# Mutating a nanobody against a Bacteroides Ig-like domain

A phenylalanine on a β-strand sat at the center of this binding site, with a hydrophobic loop and positively charged side chains around it. The target was the FlgD/Vpr Ig-like domain-containing protein of Bacteroides sp. SM23_62, possibly a single domain of it. All structures and outcomes here were predicted by computation, and none was measured.

Target sequence: MVPNEFELGQNYPNPFNPTTHIQYAIARTADVSLSIFDLMGREIKTLVSDKKSQGSYTAIWDGTDNTGQKVASGIYFYRLKSDGITLTKRMVLLR

Starting nanobody: EVQLVESGGGLVQPGGSLRLSCAASGFTSSTASMAWFRQAPGKEREGVSGIELSGGKTYYADSVKGRFTISSDNAKNTVYLQMNSLRPEDTAVYYCARIPFGLEDFRDEELFVYWGKGTLVTVSS

Folding the sequences together gives this model.
Amino acid sequence: MVPNEFELGQNYPNPFNPTTHIQYAIARTADVSLSIFDLMGREIKTLVSDKKSQGSYTAIWDGTDNTGQKVASGIYFYRLKSDGITLTKRMVLLR
Amino acid sequence: EVQLVESGGGLVQPGGSLRLSCAASGFTSSTASMAWFRQAPGKEREGVSGIELSGGKTYYADSVKGRFTISSDNAKNTVYLQMNSLRPEDTAVYYCARIPFGLEDFRDEELFVYWGKGTLVTVSS
Repeated sequence: MVPNEFELGQNYPNPFNPTTHIQYAIARTADVSLSIFDLMGREIKTLVSDKKSQGSYTAIWDGTDNTGQKVASGIYFYRLKSDGITLTKRMVLLR
Repeated sequence: EVQLVESGGGLVQPGGSLRLSCAASGFTSSTASMAWFRQAPGKEREGVSGIELSGGKTYYADSVKGRFTISSDNAKNTVYLQMNSLRPEDTAVYYCARIPFGLEDFRDEELFVYWGKGTLVTVSS
């Protein structure tokens, strides 16, 4: 069944070390942004920045920032932005 | 270093008013949002009101709409909740909370990382 709503799943595993999976759904073809943010709201990693068709997808985060450097244990947010919709979830990295 | 402190709770008669304050310190203020939650004895904590600090957009639970007003003074890093026409069912511990983003659902307490210790509001019947 194809998704008819934009969705953002809870990451799994959570807590994670250092790799986690994020499932998301795109309801119609649109530009998609999925990024990781720290507790201050600063973007630290871009996982997806691409035009996506309707469907279900999985992104993987390995606990690194955009320069490939490991980030510290703690709480992080991930945000899906697409077609005027923003969805936010939080996750816990435990090294 | 990072802190949220509520104040302004107390005892008030039904129909009365109170103004709660939530002072924030140690935060970088860019696109943050603040919310008030409350927990009555024996009940789950619930979202009351929220405000996006950068744009001033406000949100209210249906049970308080028209009676409560949320506002912010960004220069003082303080958010206020003006509570008018108080009822016995408004009796609760009121907590302020903060997230570093715009609000998609002010009721979703899972997203709020920073929390105050709460201030008690009692409306005597």

Residues are numbered sequentially along each chain, not by an antibody scheme. The nanobody engaged the target through its CDR3 loop, with I99, P100, F101 and V113 gathered around that phenylalanine, F77. Each step mutated the best design so far, called the reference, and was compared with it.

## Step 1: Y114F

The binder's Y114, in CDR3, only grazed the target's loop residues L39 and M40. Changing it to phenylalanine gave a predicted gain, and the variant became the reference. F114 settled against L39, while the binder's V113 gained contact with the target's R90. Without its hydroxyl, the ring probably suited the hydrophobic leucine better.

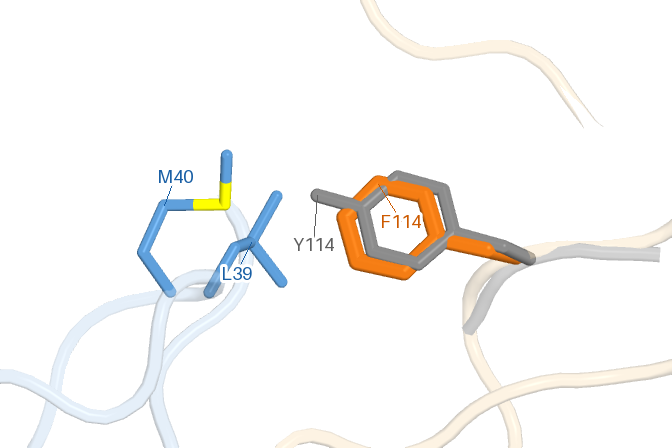
Y114F beside the target's L39 and M40, with the old side chain gray, the new one orange and target residues blue. Only one of the repeated predictions is pictured each time, with dashes for its possible hydrogen bonds; the text counts only contacts that most of the models share.

## Step 2: S29R, F101Y and E110D

In CDR1, S29 brushed the target's M40. In CDR3, F101 lay against the target's F37, G41, F77, R79 and T88, and E110 made a backbone hydrogen bond with its R90. The triple mutant came out far behind in the prediction, with no reliable binding pose. Charge, ring polarity and side-chain length had all changed, so no single mutation could be blamed.

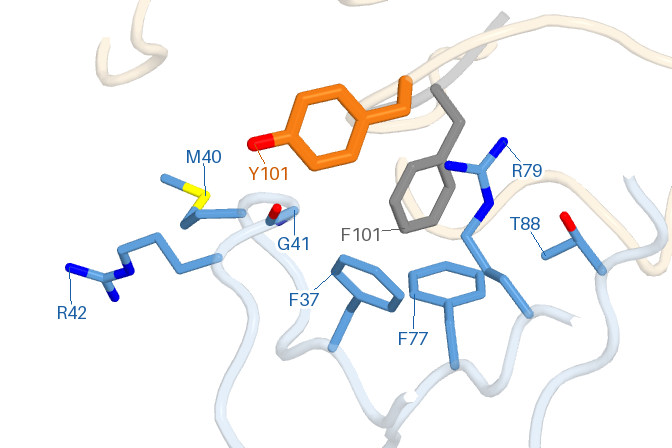
F101Y, with the variant laid onto the earlier design's pose, among target residues including F37, F77 and R79.

## Step 3: F101M

Methionine, hydrophobic but flexible, replaced the binder's F101, whose ring rested on the target's F37, F77 and their neighbors. The predicted loss was large, and the nanobody could not be placed with confidence. This reference may have relied on the rigid ring to seat its loop.

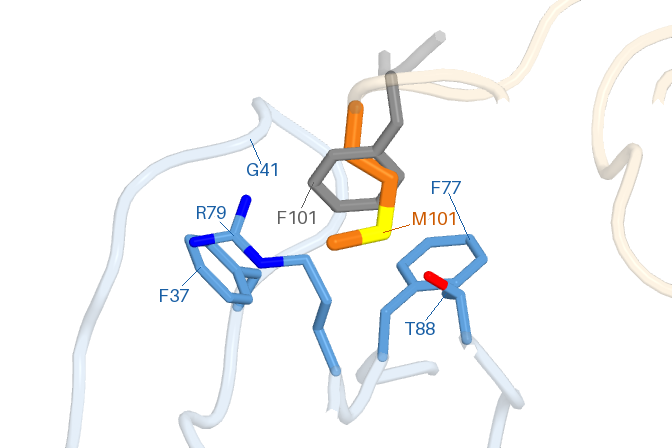
F101M with the target's F37, G41, F77, R79 and T88.

## Step 4: G55D, E104L and F114Y

G55, in CDR2, had no lasting contact with the target. E104, in CDR3, lay along the target's L87 and T88 and hydrogen-bonded to T88, including its backbone, while F114 leaned on L39. The combination was far inferior by the score and lacked a dependable pose. Leucine could not supply the glutamate's hydrogen bonds, although the other mutations may also have contributed.

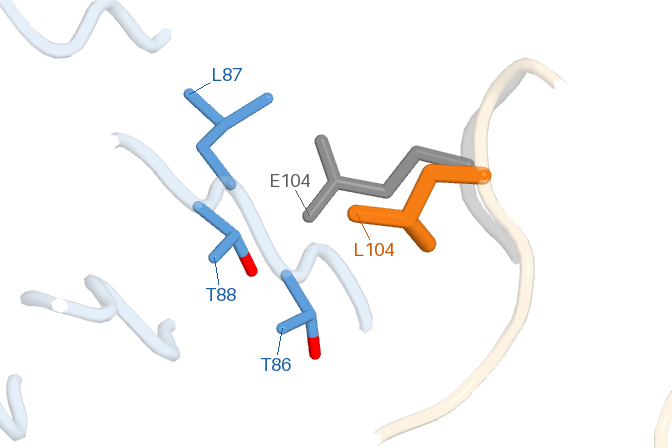
E104L near the target's T86, L87 and T88, with the variant laid onto the earlier design's pose.

## Step 5: E104G

Glycine removed the side chain with which the binder's E104 met the target's L87 and T88. A large predicted loss followed, and no credible pose remained. The glutamate seemed to be an important tether in this reference, though glycine may also have loosened the loop.

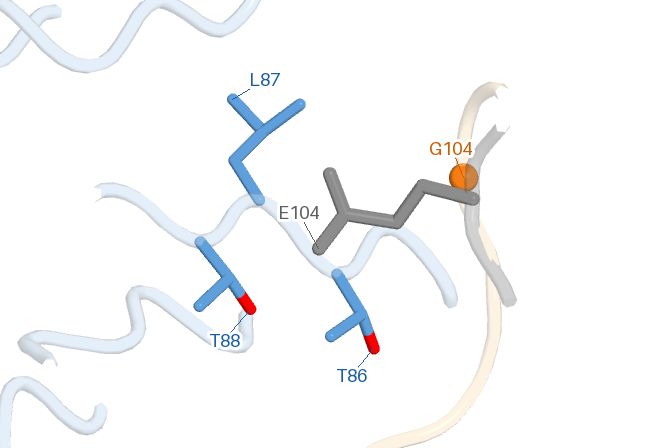
E104G beside the target's T86, L87 and T88.

## Step 6: E104N

The binder's E104, hydrogen-bonded to the target's T88, next became asparagine, which is polar but shorter and neutral. This variant came out behind in the prediction, although it kept a pose. N104 merely skimmed the target's T86, L87 and T88. The binder's L111 also lost contact with T88, and its V113 with R90. The amide probably lacked the reach to reproduce the glutamate's bonds.

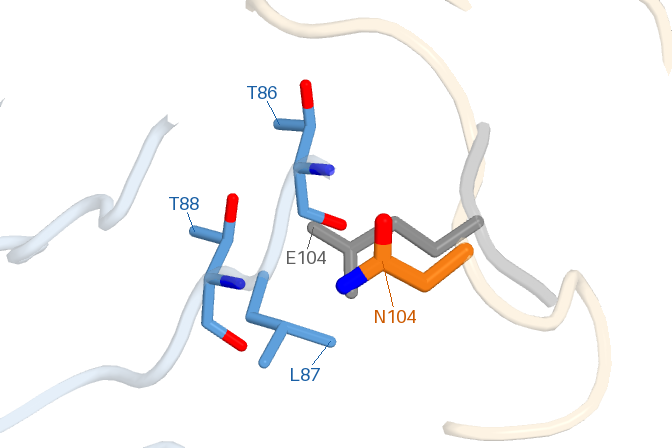
E104N next to the target's T86, L87 and T88.

## Step 7: T31S, E104V and F114Y

T31, in CDR1, made no consistent contact, whereas E104 bonded to the target's T88 and F114 touched its L39. By the score, the variant was far inferior, and its placement was uncertain. Valine gave up the polar link and tyrosine undid step 1, but their effects could not be separated here.

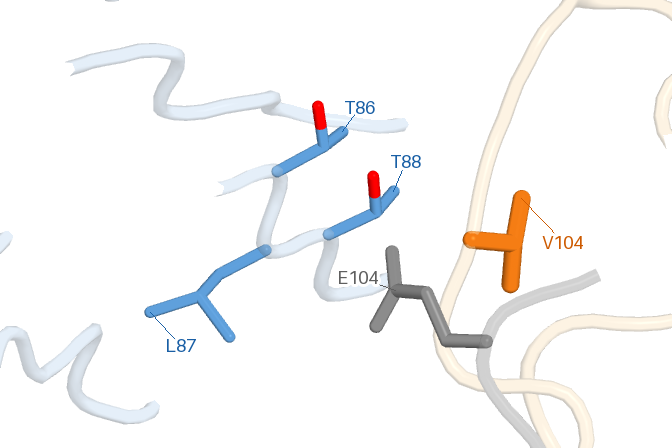
E104V with the target's T86, L87 and T88.

## Step 8: P100V

The binder's P100, in CDR3, nestled against the target's M40, G41 and F77. Valine in its place brought a large predicted loss and no trustworthy pose. Since both residues are small and nonpolar, the likelier cause was the loss of proline's ring, which restrains the backbone.

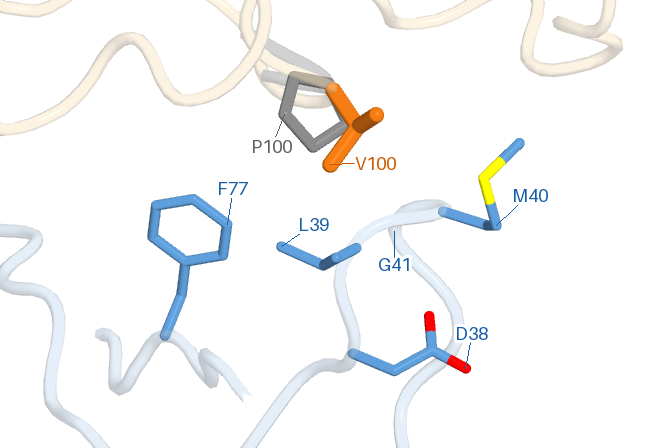
P100V among the target's D38, L39, M40, G41 and F77.

## Step 9: F101Y, E104F and F114H

These mutations altered the binder's F101 on the target's F37 and F77, its E104 at T88 and its F114 on L39. The design fell far behind in the prediction, without a settled pose. Polar groups had entered hydrophobic contacts while a nonpolar ring displaced a hydrogen-bonding group, and any of these could have been responsible.

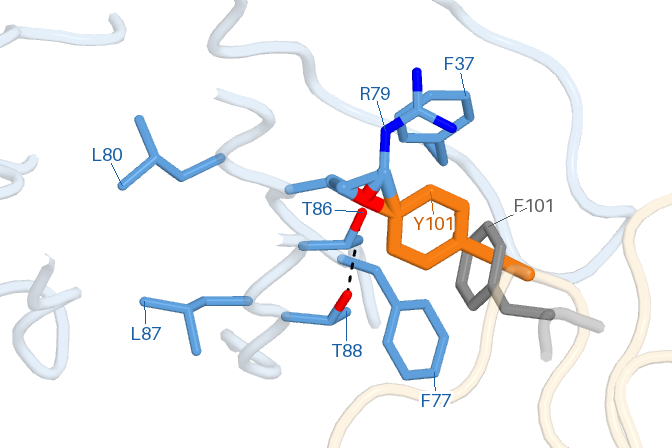
F101Y with target residues including F37, F77, R79 and T88.

## Step 10: F101Y

Tyrosine was now tried alone in place of the binder's F101, which sat among the target's F37, G41, F77, R79 and T88. It proved far inferior by the score, yielding no reliable pose. The added hydroxyl may have lacked room or a polar partner. This mutation by itself could have accounted for the losses in steps 2 and 9.

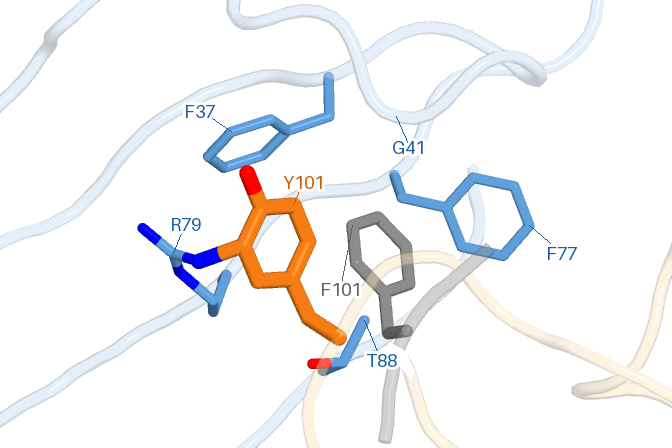
F101Y among the target's F37, G41, F77, R79 and T88.

## Step 11: L111Y

The binder's L111, in CDR3, rested on the target's strand residues T88 and K89. With tyrosine there, the predicted loss was large and no convincing pose emerged. The bulkier ring perhaps did not fit between the loop and the strand.

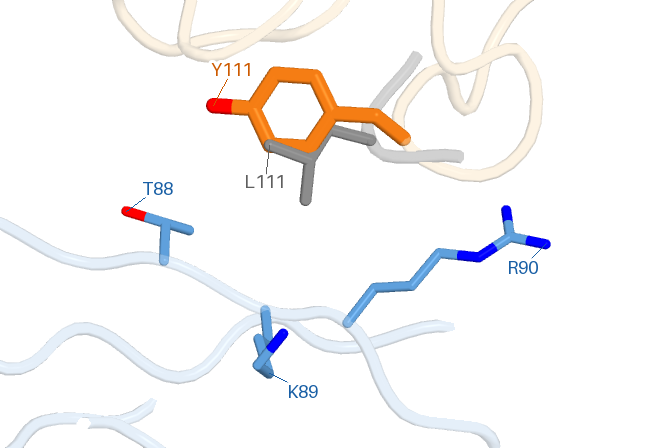
L111Y beside the target's T88, K89 and R90.

## Step 12: E104V

Valine alone replaced the binder's E104, which lay against the target's L87 and bonded to T88. The variant came out far behind in the prediction and could not be positioned reliably. As with glycine, this reference apparently could not spare the glutamate's polar contacts.

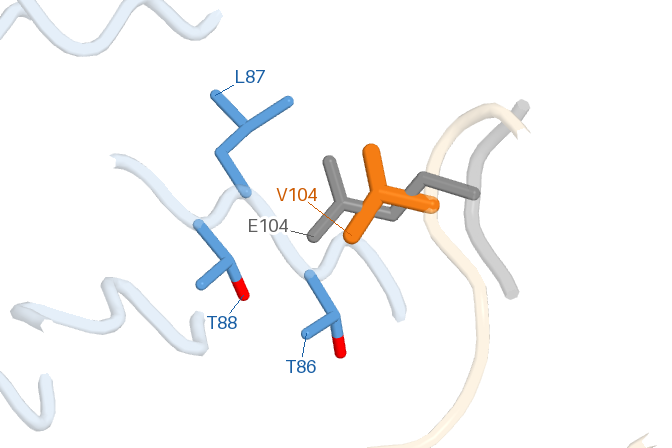
E104V near the target's T86, L87 and T88.

## Step 13: E104M

Methionine approximated the length of the binder's E104, but lacked the carboxylate it presented to the target's T88. The result was a large predicted loss, again with no dependable pose. Length alone did not appear to be enough.

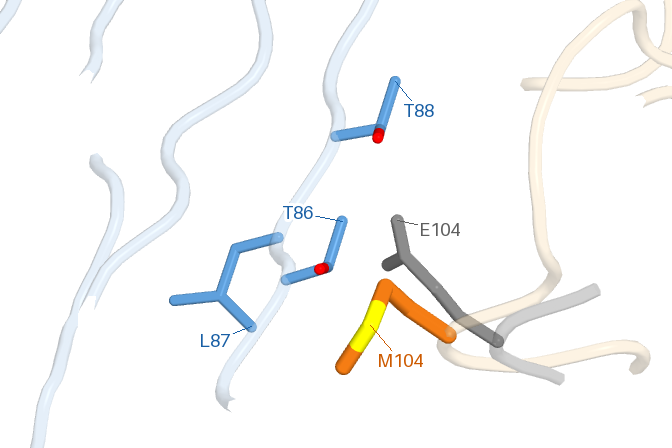
E104M alongside the target's T86, L87 and T88.

## Step 14: F101Q

The binder's F101, lying on the target's aromatic F37 and F77, was changed to glutamine. This design was far inferior by the score, and its pose was unresolved. A polar amide was probably a poor match for that largely hydrophobic patch.

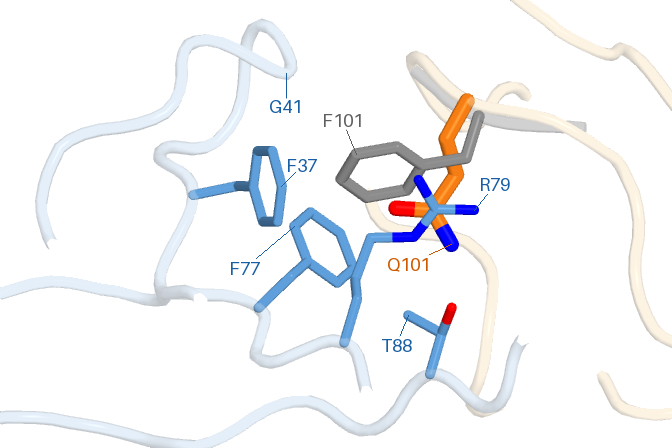
F101Q, with the variant laid onto the earlier design's pose, near the target's F37, F77 and R79.

## Step 15: E104D, E110D and F114Y

The binder's E104 and E110, hydrogen-bonded to the target's T88 and R90 respectively, were shortened to aspartate, and F114, on L39, reverted to tyrosine. Together they produced a predicted loss, though a pose survived.

D110 kept the backbone bond with R90. D104 only grazed the target's T86 to T88, Y114 made little contact with L39 and M40, and the binder's V113 lost touch with R90. The resemblance to step 6 suggested that a shorter residue at 104 could not reach, but the tyrosine may have shared the cost.

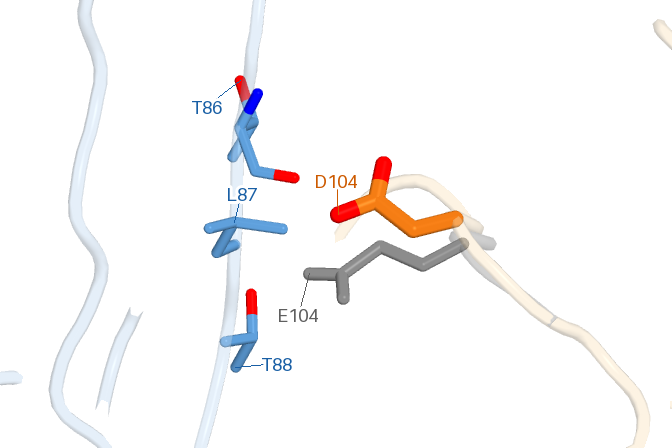
E104D with the target's T86, L87 and T88.

## Step 16: L103D

The binder's L103, in CDR3, had no persistent contact with the target. Aspartate there came out ahead in the prediction, and this variant became the reference. D103 formed a salt bridge with the target's R79, and the neighboring E104 gained one with the same arginine. An unused hydrophobic residue had given way to a complementary charge, which likely anchored the loop more securely.

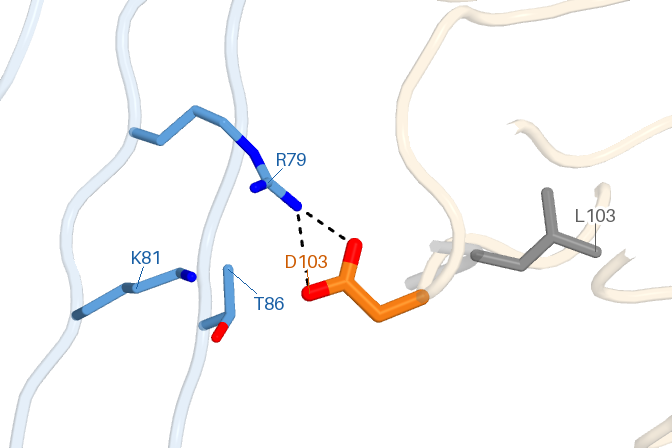
L103D near the target's R79, K81 and T86, with the old binder laid onto the new pose.

## Step 17: T31S, I99T and F101M

The binder's T31 had no regular contact, its I99 in CDR3 pressed on the target's F77, and its F101 covered the patch around F37 and F77. The triple mutant was superior by the score and replaced the reference.

S31 still made no steady contact, and T99 only brushed F77. M101 retained the target's F37, F77, R79 and T88, but neither it nor P100 lay against G41 any longer. The binder's G102 gained a backbone hydrogen bond with R79 and its V113 gained contact with I75, while the D103 salt bridge disappeared.

The loop may have resettled around the smaller side chains, but no single mutation could be credited. Methionine had been costly in step 3, so its effect seemed to depend on the accompanying changes, including D103.

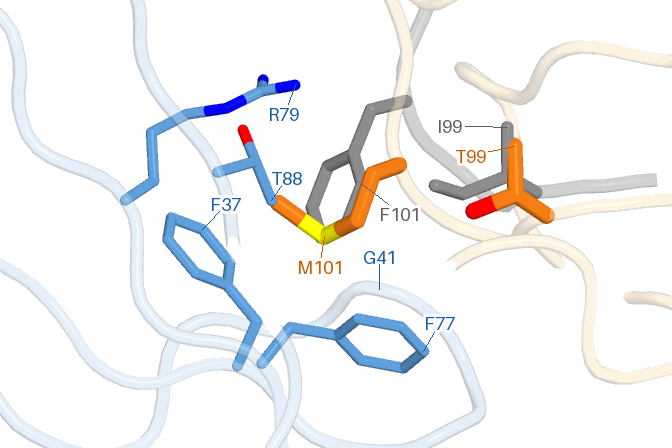
F101M and I99T with the target's F37, G41, F77, R79 and T88.

## Step 18: E104V

The binder's E104, which now formed a salt bridge with the target's R79 and a hydrogen bond with T88, was again changed to valine. The variant came out about level in the prediction, and the reference was kept. V104 made no lasting contact, and the bond between the binder's G102 and R79 was also lost. The contacts did not explain why this cost so little, but the contrast with step 12 suggested that the revised loop depended less on the glutamate.

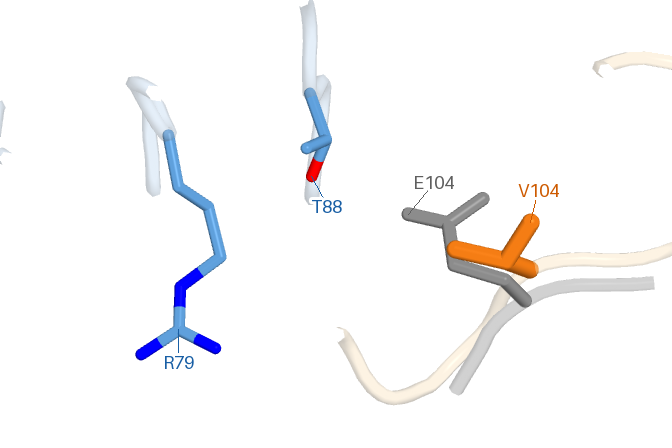
E104V beside the target's R79 and T88.

## What the target wants from a binder

The best design overall was that of step 17, carrying T31S, I99T, F101M, L103D and Y114F. It was far superior to the start by the score, although its predicted interface was only moderately confident.

Final nanobody: EVQLVESGGGLVQPGGSLRLSCAASGFTSSSASMAWFRQAPGKEREGVSGIELSGGKTYYADSVKGRFTISSDNAKNTVYLQMNSLRPEDTAVYYCARTPMGDEDFRDEELFVFWGKGTLVTVSS

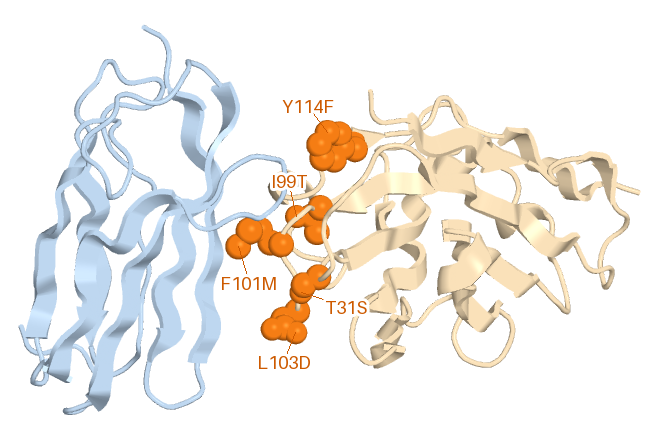
The final complex, with the target pale blue, the binder pale orange and side chains that differ from the start as orange spheres.

The predictions favored a CDR3 that covered the target's F77 and its surroundings with nonpolar side chains. The binder's P100 lay on L39, M40 and F77, its L111 on F77, T88 and K89, and its V113 on I75 and F77. Position 114 preferred phenylalanine to tyrosine against L39. Position 101, facing F37 and F77, suited a hydrophobic residue: phenylalanine, or methionine in the revised loop only.

At the polar edge, the predictions favored acidic residues near the target's R79. Aspartate at binder position 103 helped, although its own salt bridge did not persist. Glutamate at 104 reached both R79 and T88, and it outperformed every substitute in the earlier loop before becoming replaceable by valine in the final one. Backbone hydrogen bonds linked the binder's G102 with R79 and its E110 with R90.

The predictions argued against tyrosine or glutamine at 101, valine at 100 and tyrosine at 111, each tested only in the earlier loop. Because F101M and E104V fared differently once other residues had changed, these preferences may hold only in the background in which they were found.